# Reshaping a nanobody against a TRUD domain-containing protein

The target is a TRUD domain-containing protein, possibly just one domain of it.

Target sequence: MQYHLASYYLPHEKPMVMIEKVHFVDEQQCICSVEVNKQGILSPFLNEDDALPNFYAIELMAQTIGVWNGYHGMVNYQKPTLGMLLGGRAIKSTLNAFPYNSHLMIHADLVLNDAKLANFECKITINQQIVTTGKLNVYEPDECELDNLFGQQRFG

Starting nanobody, numbered sequentially along the chain: QVQLVESGGGLVQPGGSLRLSCAASGFISDNYIMAWFRQAPGKEREGVSWLHLQFGATTYVDSVKDRFTISRHNANNTVYLQMNMLKPEDTAIYYCAAFRLLLLFGNRNGGNYWGQGTQVTVSS

The two are predicted to dock like this:
Amino acid sequence: MQYHLASYYLPHEKPMVMIEKVHFVDEQQCICSVEVNKQGILSPFLNEDDALPNFYAIELMAQTIGVWNGYHGMVNYQKPTLGMLLGGRAIKSTLNAFPYNSHLMIHADLVLNDAKLANFECKITINQQIVTTGKLNVYEPDECELDNLFGQQRFG
Amino acid sequence: QVQLVESGGGLVQPGGSLRLSCAASGFISDNYIMAWFRQAPGKEREGVSWLHLQFGATTYVDSVKDRFTISRHNANNTVYLQMNMLKPEDTAIYYCAAFRLLLLFGNRNGGNYWGQGTQVTVSS
């Protein structure tokens, strides 16, 4: 199966696309990757050691869920993409920053889908070793709720 | 809707300093990265500096490192770019930008907001 780059499935524009390749998407999971280096898409976000601070982990996880959502919107042929509130909890990491030259694999697994709520269990691996885990809650807010949570920004 | 208004540009001699301000109106939460970009005549717009509002982390393109400082004043929702030791190659229109984090969906512009720009000219 051939996938486009992650940016194809995301509403994000440069420089906010923080994941690069899509490796796998099905009904329940999505796997993406990105390289930590100064030549790639993460270069604006690297610290003084050219490493990616671990507080960006939740954004990598969120964008991987975004790829999952964008992919299914496309393969379901114009099915409406609903706005969803993302919250992250239980973020645990073995690293303060993801090292320079590491290849990050980001996994998002849909665990529960119940009416207006979805839960994803996410992980980031380097060399198949888990370095970060997190649980991201996705909620289907209406337009008014989105405005209150994200200011006056609206989903089109 | 977020609106960004830059100020503080002008003409300065090489080695001089300027402080740019970016006033943000509308609702801005900690889930944004604020940034400065610049566009020199005949060139593409390039990123200069970034500030993560939640964690305070800053990043700079190599050409301005140790000369430019991005900062913010939370009380008035303003982001600054202090530019020291200015060089002719710093001449450009400087733009403030705000980029939304944790954006999952939508047909919107990806949560990116841009100001109108302010001219900085470094000339003897």

Nothing here is measured in the laboratory: all structures and binding effects are computational predictions.

## Round 1: Phe105 to Ser

The binder's Phe105, in the CDR3 loop, rests against target Gly83 and Met84. Serine replaces its aromatic ring with a small polar group.

The Ser105 variant is predicted to keep the affinity of the starting design, which remains the incumbent, or best design so far. The binder shifts its pose, and serine only grazes target Pro11, Asn69, Pro80, Leu82 and Gly83. The ring appears dispensable, perhaps because the shift makes up for its loss.

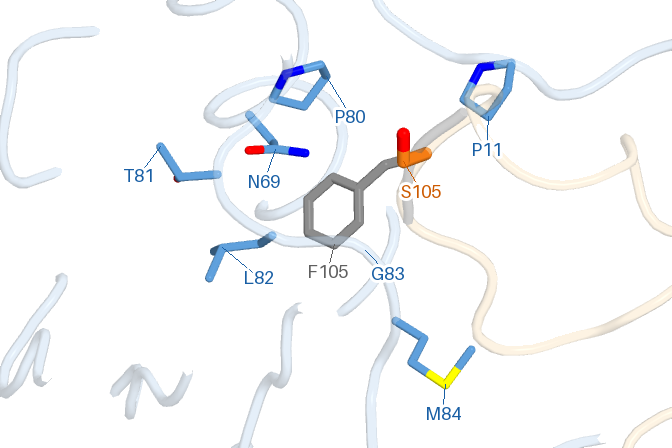
Phe105 to Ser, with the old side chain in gray, the new one in orange and target residues, including Leu82, Gly83 and Met84, in blue. Each close-up shows one of several predicted models, with close polar atoms joined by dashes; a bond that most other predictions lack is treated as absent in the text.

## Round 2: Ala57 to Phe, Leu103 to Gln, Phe105 to Val, Tyr113 to Gln

Binder Ala57, in CDR2, brushes target Phe55. In CDR3, the Leu103 backbone hydrogen-bonds to target His12, Phe105 lies on target Gly83 and Met84, and Tyr113 leans on target Gln153.

Predicted affinity for this variant stays about the same, so the incumbent stands. Phe57 reaches target Phe45, Leu46, Asn47, Pro53 and Phe55, Val105 meets target Leu82, and Gln113 has no lasting contact. Gln103 keeps the bond to target His12, which needs only its backbone. Gains and losses may cancel.

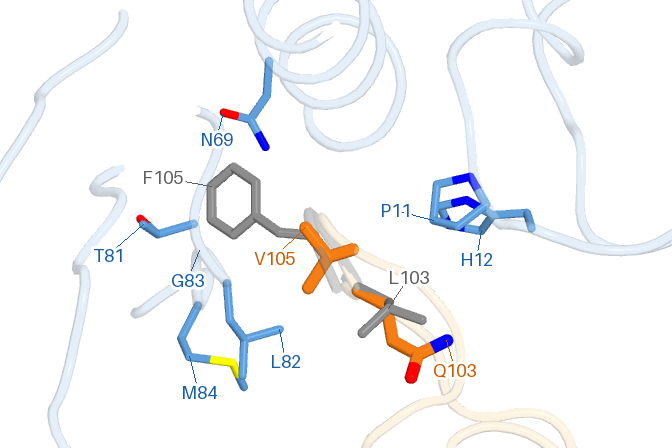
Phe105 to Val and Leu103 to Gln, near target His12, Leu82, Gly83 and Met84.

## Round 3: Phe55 to Ile, Leu102 to Ile, Phe105 to Leu, Gly106 to Phe

The binder's Phe55, in CDR2, touches the target's own Phe55. Leu102 sits against target Ile58 and Glu59 and bonds to the latter through its backbone. Phe105 covers target Gly83 and Met84, while Gly106 skims target Pro11 and Thr81.

Modelled binding strength for this variant seems far lower than for the incumbent, and it is dropped. No reliable pose emerges, so contacts cannot explain the loss. Branching near the backbone at 102 or bulk at 106 might distort CDR3, but neither is tested alone.

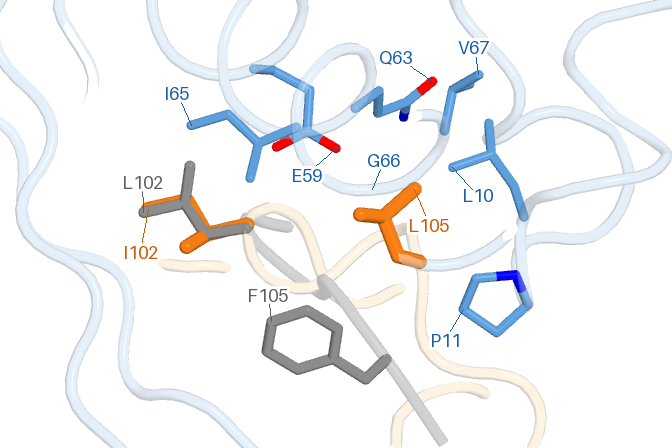
Phe105 to Leu and Leu102 to Ile, overlaid on the incumbent's pose near target Pro11, Glu59, Gln63 and Ile65.

## Round 4: Leu102 to Ile, Phe105 to Ile, Arg108 to Tyr, Asn112 to Leu

These substitutions all fall in CDR3. Leu102 engages target Ile58 and Glu59, and Phe105 engages target Gly83 and Met84. Arg108 and Asn112 make only glancing contact, with target Pro11 and Glu13 respectively.

This variant is expected to lose a great deal of affinity, and the incumbent stays. Its placement is too uncertain to yield contacts. It shares Leu102 to Ile with the previous variant, which casts suspicion on that substitution without proving it responsible.

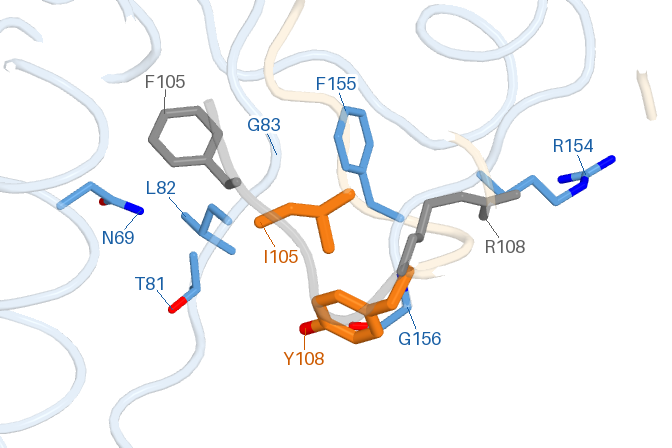
Phe105 to Ile and Arg108 to Tyr, overlaid on the incumbent's pose near target Asn69, Leu82, Gly83 and Phe155.

## Round 5: Arg108 to Leu

Binder Arg108 just reaches target Pro11. Leucine shortens the side chain and removes its positive charge.

Predicted affinity for the Leu108 variant is essentially unchanged, and the substitution is not kept. Leucine finds no stable partner, though binder Phe105 picks up target Pro141. Position 108 probably contributes little in this pose.

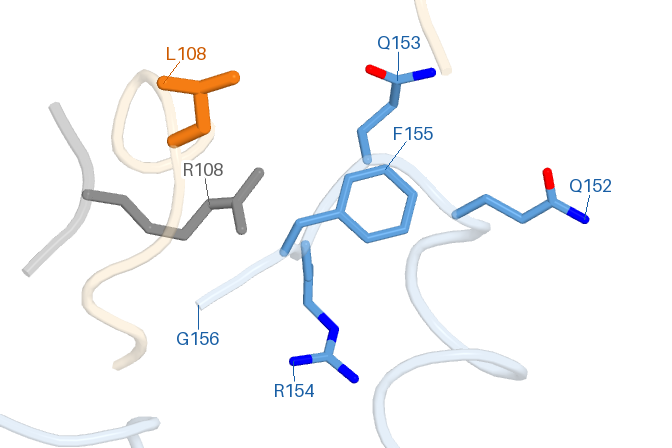
Arg108 to Leu, with target residues Gln152 through Gly156.

## Round 6: Thr59 to Val

Thr59, in CDR2, lies against target Pro44 and hydrogen-bonds to its backbone. Valine has nearly the same shape, with a methyl in place of the hydroxyl.

Computed binding strength for the Val59 variant seems lower than for the incumbent, so threonine stays. Valine touches target Phe45 instead, the hydrogen bond disappears, and binder Phe105 loses contact with target Met84. With shape so well preserved, the missing hydroxyl is the likely cause: a backbone carbonyl is better served by a hydrogen-bond donor than by a methyl.

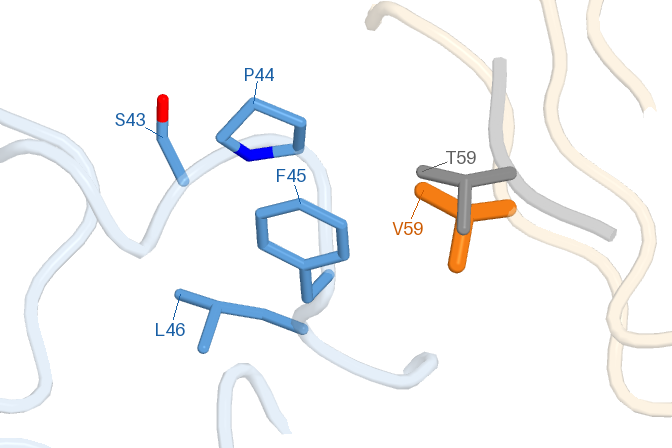
Thr59 to Val, beside target Ser43, Pro44, Phe45 and Leu46.

## Round 7: Phe55 to Tyr, Leu104 to Ile, Phe105 to Ser, Gly110 to Ala

Binder Phe55 meets target Phe55. In CDR3, Leu104 nestles among target Ala62, Met84 and Val138, Phe105 lies on target Gly83 and Met84, and Gly110 has no consistent contact.

This variant is predicted to gain affinity and becomes the incumbent, carrying all four substitutions forward. Tyr55 preserves the aromatic contact, Ile104 meets target Ala62, Ile65 and Asn69, and Ala110 remains unengaged. Ser105 hydrogen-bonds to the target backbone at Leu82 and Gly83, and the unchanged Arg108 now bonds to it at Ser7, Leu10 and His12.

CDR3 may have settled into a better fit with the target's loops. Ser105 alone made no difference in round 1, so the gain presumably involves its companions, though none can be singled out.

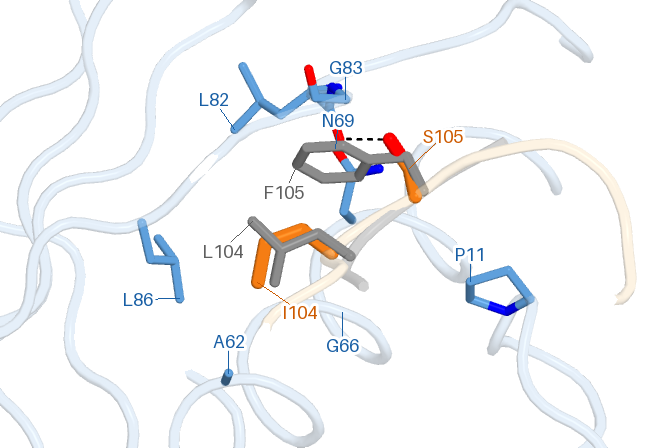
Leu104 to Ile and Phe105 to Ser, near target Ala62, Asn69, Leu82 and Gly83.

## Round 8: Phe99 to Trp, Leu103 to Phe, Gly111 to Lys, Tyr113 to His

In the incumbent's CDR3, Phe99 presses on target Pro15 and Met16, and the Leu103 backbone bonds to target His12. Gly111 has no regular partner, and Tyr113 hydrogen-bonds to target Gln153.

Predicted affinity for this variant goes down sharply, and it is set aside. Trp99 and Phe103 retain the old contacts, with Phe103 adding target Met84, while Lys111 and His113 are unengaged. The pose moves, bringing binder Phe27 onto target Leu149 and Phe150, but Ile33 leaves target Met16 and Arg108 loses its bonds to target Ser7 and Leu10. The larger side chains may push the binder out of its seat, so new contacts need not mean a better fit.

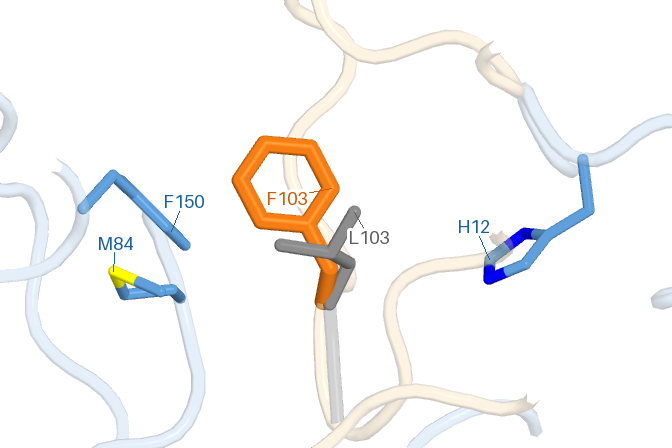
Leu103 to Phe, with target His12, Met84 and Phe150.

## Round 9: Arg108 to Leu

This substitution returns in a different setting. Binder Arg108 now bonds to the target backbone at Ser7, Leu10 and His12, and forms a salt bridge with target Glu13.

Modelled binding strength for the Leu108 variant seems level with the incumbent, which is retained. Leucine finds a largely nonpolar patch of target Gly83, Met84, Pro141 and Leu146. Binder Asn109 lets go of target Pro11 and Glu13, while Asn112 gains a bond to that glutamate. The new contacts plausibly offset the lost polar network, whose worth may be limited by competition with water.

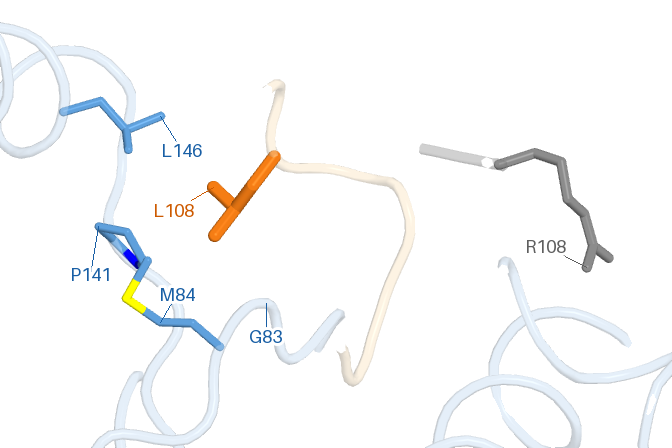
Arg108 to Leu, with the old binder overlaid on the new pose near target Gly83, Met84, Pro141 and Leu146.

## Round 10: Leu101 to Tyr

Leu101, in CDR3, rests on Glu59 in a target helix. Tyrosine brings a larger, rigid ring and a hydroxyl.

The Tyr101 variant is expected to lose much of its affinity, so leucine stays. Tyrosine touches target Met16 as well as Glu59, and binder Ser105 gains a bond to target Asn69. These contacts do not explain the drop; the ring may crowd the site or bury its hydroxyl without a partner.

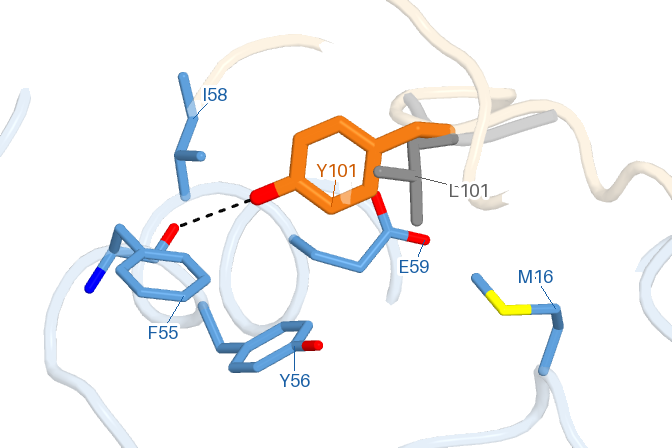
Leu101 to Tyr, among target Met16, Phe55, Tyr56, Ile58 and Glu59.

## Round 11: Ser105 to Ala

Binder Ser105 hydrogen-bonds to the backbone of target Leu82 and Gly83. Alanine removes only the hydroxyl.

Predicted affinity for the Ala105 variant holds roughly steady, and the incumbent keeps serine. Alanine lies against target Leu82, while binder Ile104 loses touch with target Asn69. Unlike the hydroxyl of Thr59, this one seems to bring little net benefit.

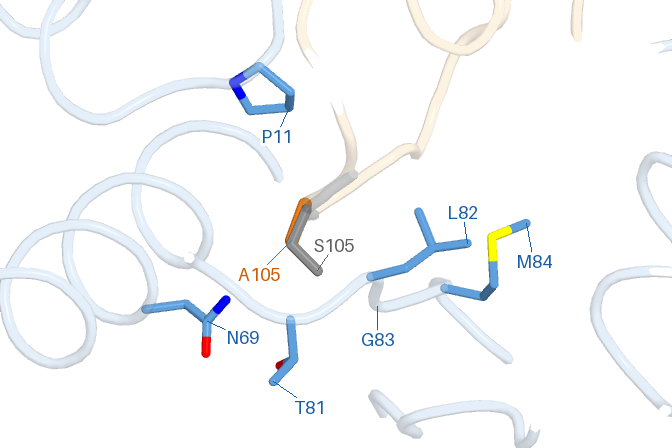
Ser105 to Ala, near target Asn69, Thr81, Leu82 and Gly83.

## Round 12: Leu101 to Ile

Binder Leu101, lying against target Glu59, is exchanged for an isomer that branches closer to the backbone.

Computed binding strength for the Ile101 variant appears lower than for the incumbent, and it is not adopted. Isoleucine still touches target Glu59, and binder Leu102 now leans on that residue too, but Ile104 loses target Asn69. That same loss was harmless in round 11. Together with the tyrosine result, this suggests that the site is sensitive to side-chain shape and that hydrophobicity is not enough.

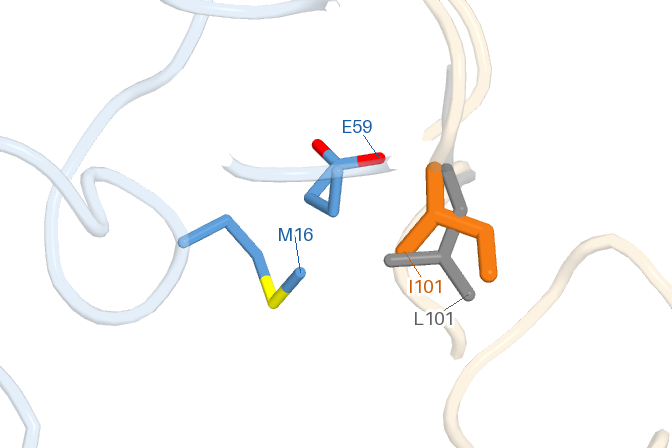
Leu101 to Ile, beside target Met16 and Glu59.

## Round 13: Asn112 to Ser

Asn112, late in CDR3, has no persistent contact with the target. Serine is shorter and still polar.

The Ser112 variant is predicted to gain affinity and becomes the incumbent. Serine sits against target Glu13 and hydrogen-bonds to it, while binder Asn109 gives up its own bond to that residue. Leu103 gains contact with target Leu82, and Arg108 releases target Ser7. A hydroxyl is a good donor to a carboxylate, and the shorter side chain may let the loop settle closer.

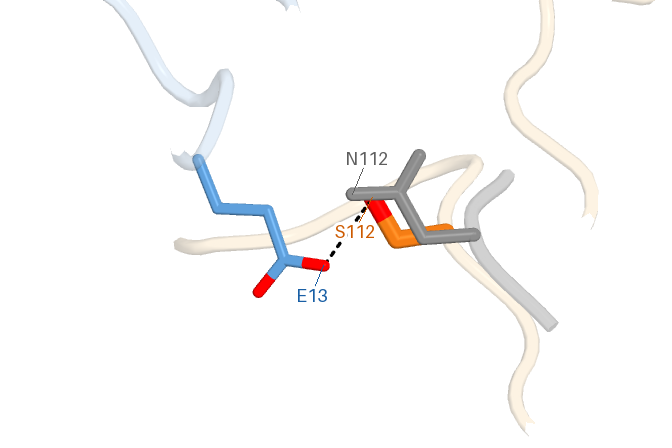
Asn112 to Ser, beside target Glu13.

## Round 14: Phe27 to Tyr, Ile33 to Trp, Leu101 to Tyr, Leu102 to Phe

In CDR1, Phe27 grazes target Gln152 and Gln153, and Ile33 fits against target Met16, Phe45 and Tyr56. Leu101 touches target Glu59. Leu102 contacts target Ile58 and Leu85, and its backbone bonds to target Glu59 and Leu85.

Predicted affinity for this variant falls steeply, leaving the incumbent in place. There is no dependable pose to inspect. Tyr101 was already damaging alone, and larger rings at 33 and 102 could add crowding.

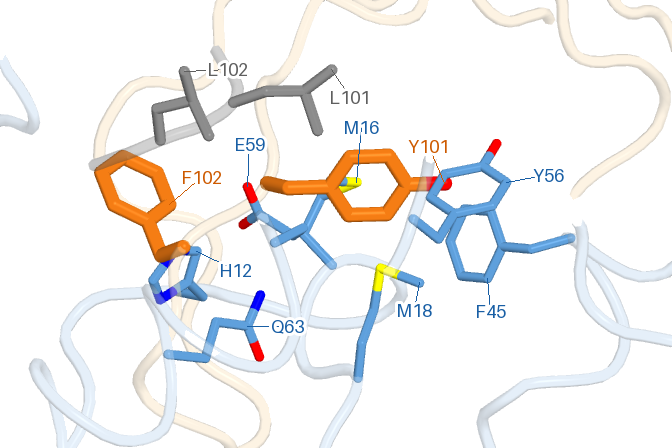
Leu102 to Phe and Leu101 to Tyr, overlaid on the incumbent's pose near target Met16, Phe45, Tyr56 and Glu59.

## Round 15: Phe27 to Lys, Phe99 to Leu, Ser105 to Arg, Arg108 to Ser

Binder Phe27 lightly touches target Gln152 and Gln153, and Phe99 covers target Pro15 and Met16. Ser105 bonds to the target backbone at Thr81 and Gly83, as Arg108 does at Leu10.

Modelled binding strength for this variant seems far below that of the incumbent, and it is discarded. The binder cannot be placed with confidence, so the cause is unresolved. Losing the ring at 99 or forcing a long, charged side chain into 105 could each contribute.

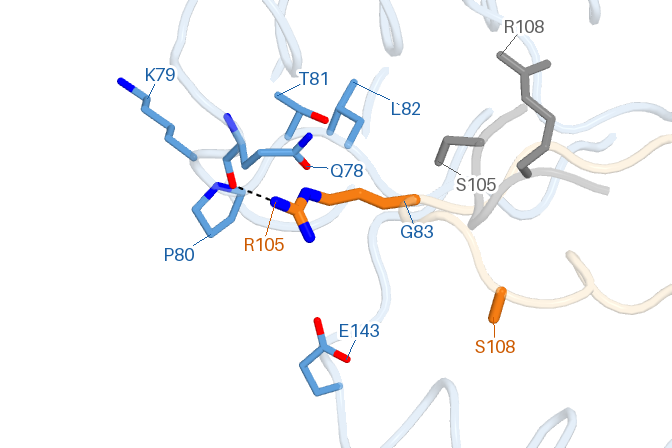
Ser105 to Arg and Arg108 to Ser, with target Lys79, Thr81, Gly83 and Glu143.

## The resulting design

The best design is the incumbent from round 13, which carries Phe55 to Tyr, Leu104 to Ile, Phe105 to Ser, Gly110 to Ala and Asn112 to Ser. It is predicted to bind far better than the starting nanobody, and its interface is modelled with confidence.

Final sequence: QVQLVESGGGLVQPGGSLRLSCAASGFISDNYIMAWFRQAPGKEREGVSWLHLQYGATTYVDSVKDRFTISRHNANNTVYLQMNMLKPEDTAIYYCAAFRLLLISGNRNAGSYWGQGTQVTVSS

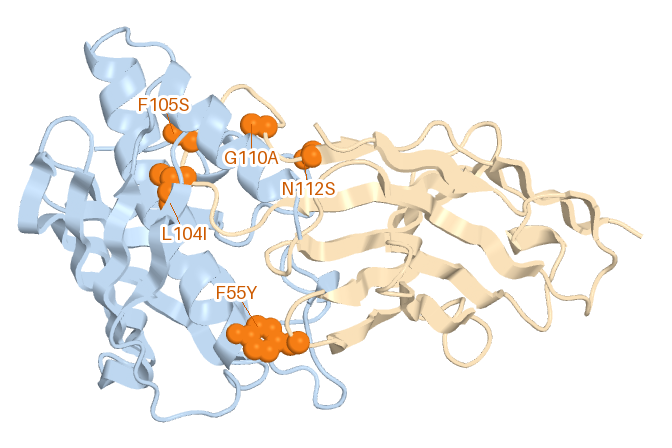
The whole final complex, with the target in pale blue, the binder in pale orange and the side chains that differ from the start as orange spheres.

## What this target wants from a binder

The predictions favor a CDR3 with a closely fitted hydrophobic stretch. Phe99 covers target Pro15 and Met16, while Leu101, Leu102 and Ile104 lie along the target's helical residues Ile58, Glu59, Ala62 and Ile65. The case for leucine at 101 is direct; positions 99, 102 and 104 were changed only alongside others. The binder's backbone also matters in the model, pairing at 102 and 104 to 106 with that of target Leu85, Gly83 and Thr81.

Outside CDR3, binder Ile33, Trp50, His52 and Tyr55 cover a largely nonpolar patch of target Met16, Pro44, Phe45, Phe55 and Tyr56, and framework Asp62 forms a salt bridge with target Lys38. Single substitutions favor small hydroxyl side chains at two places: Thr59 against the backbone of target Pro44, and Ser112 against target Glu13. Positions 105 and 108 are more forgiving, with alanine about as good as serine at the first and leucine about as good as arginine at the second.

The predictions argue against tyrosine or isoleucine at 101, against removing the hydroxyl at 59, and against combinations that alter Phe99 or Leu102. They favor preserving the shape of the hydrophobic core and placing short polar side chains where the target offers them a partner.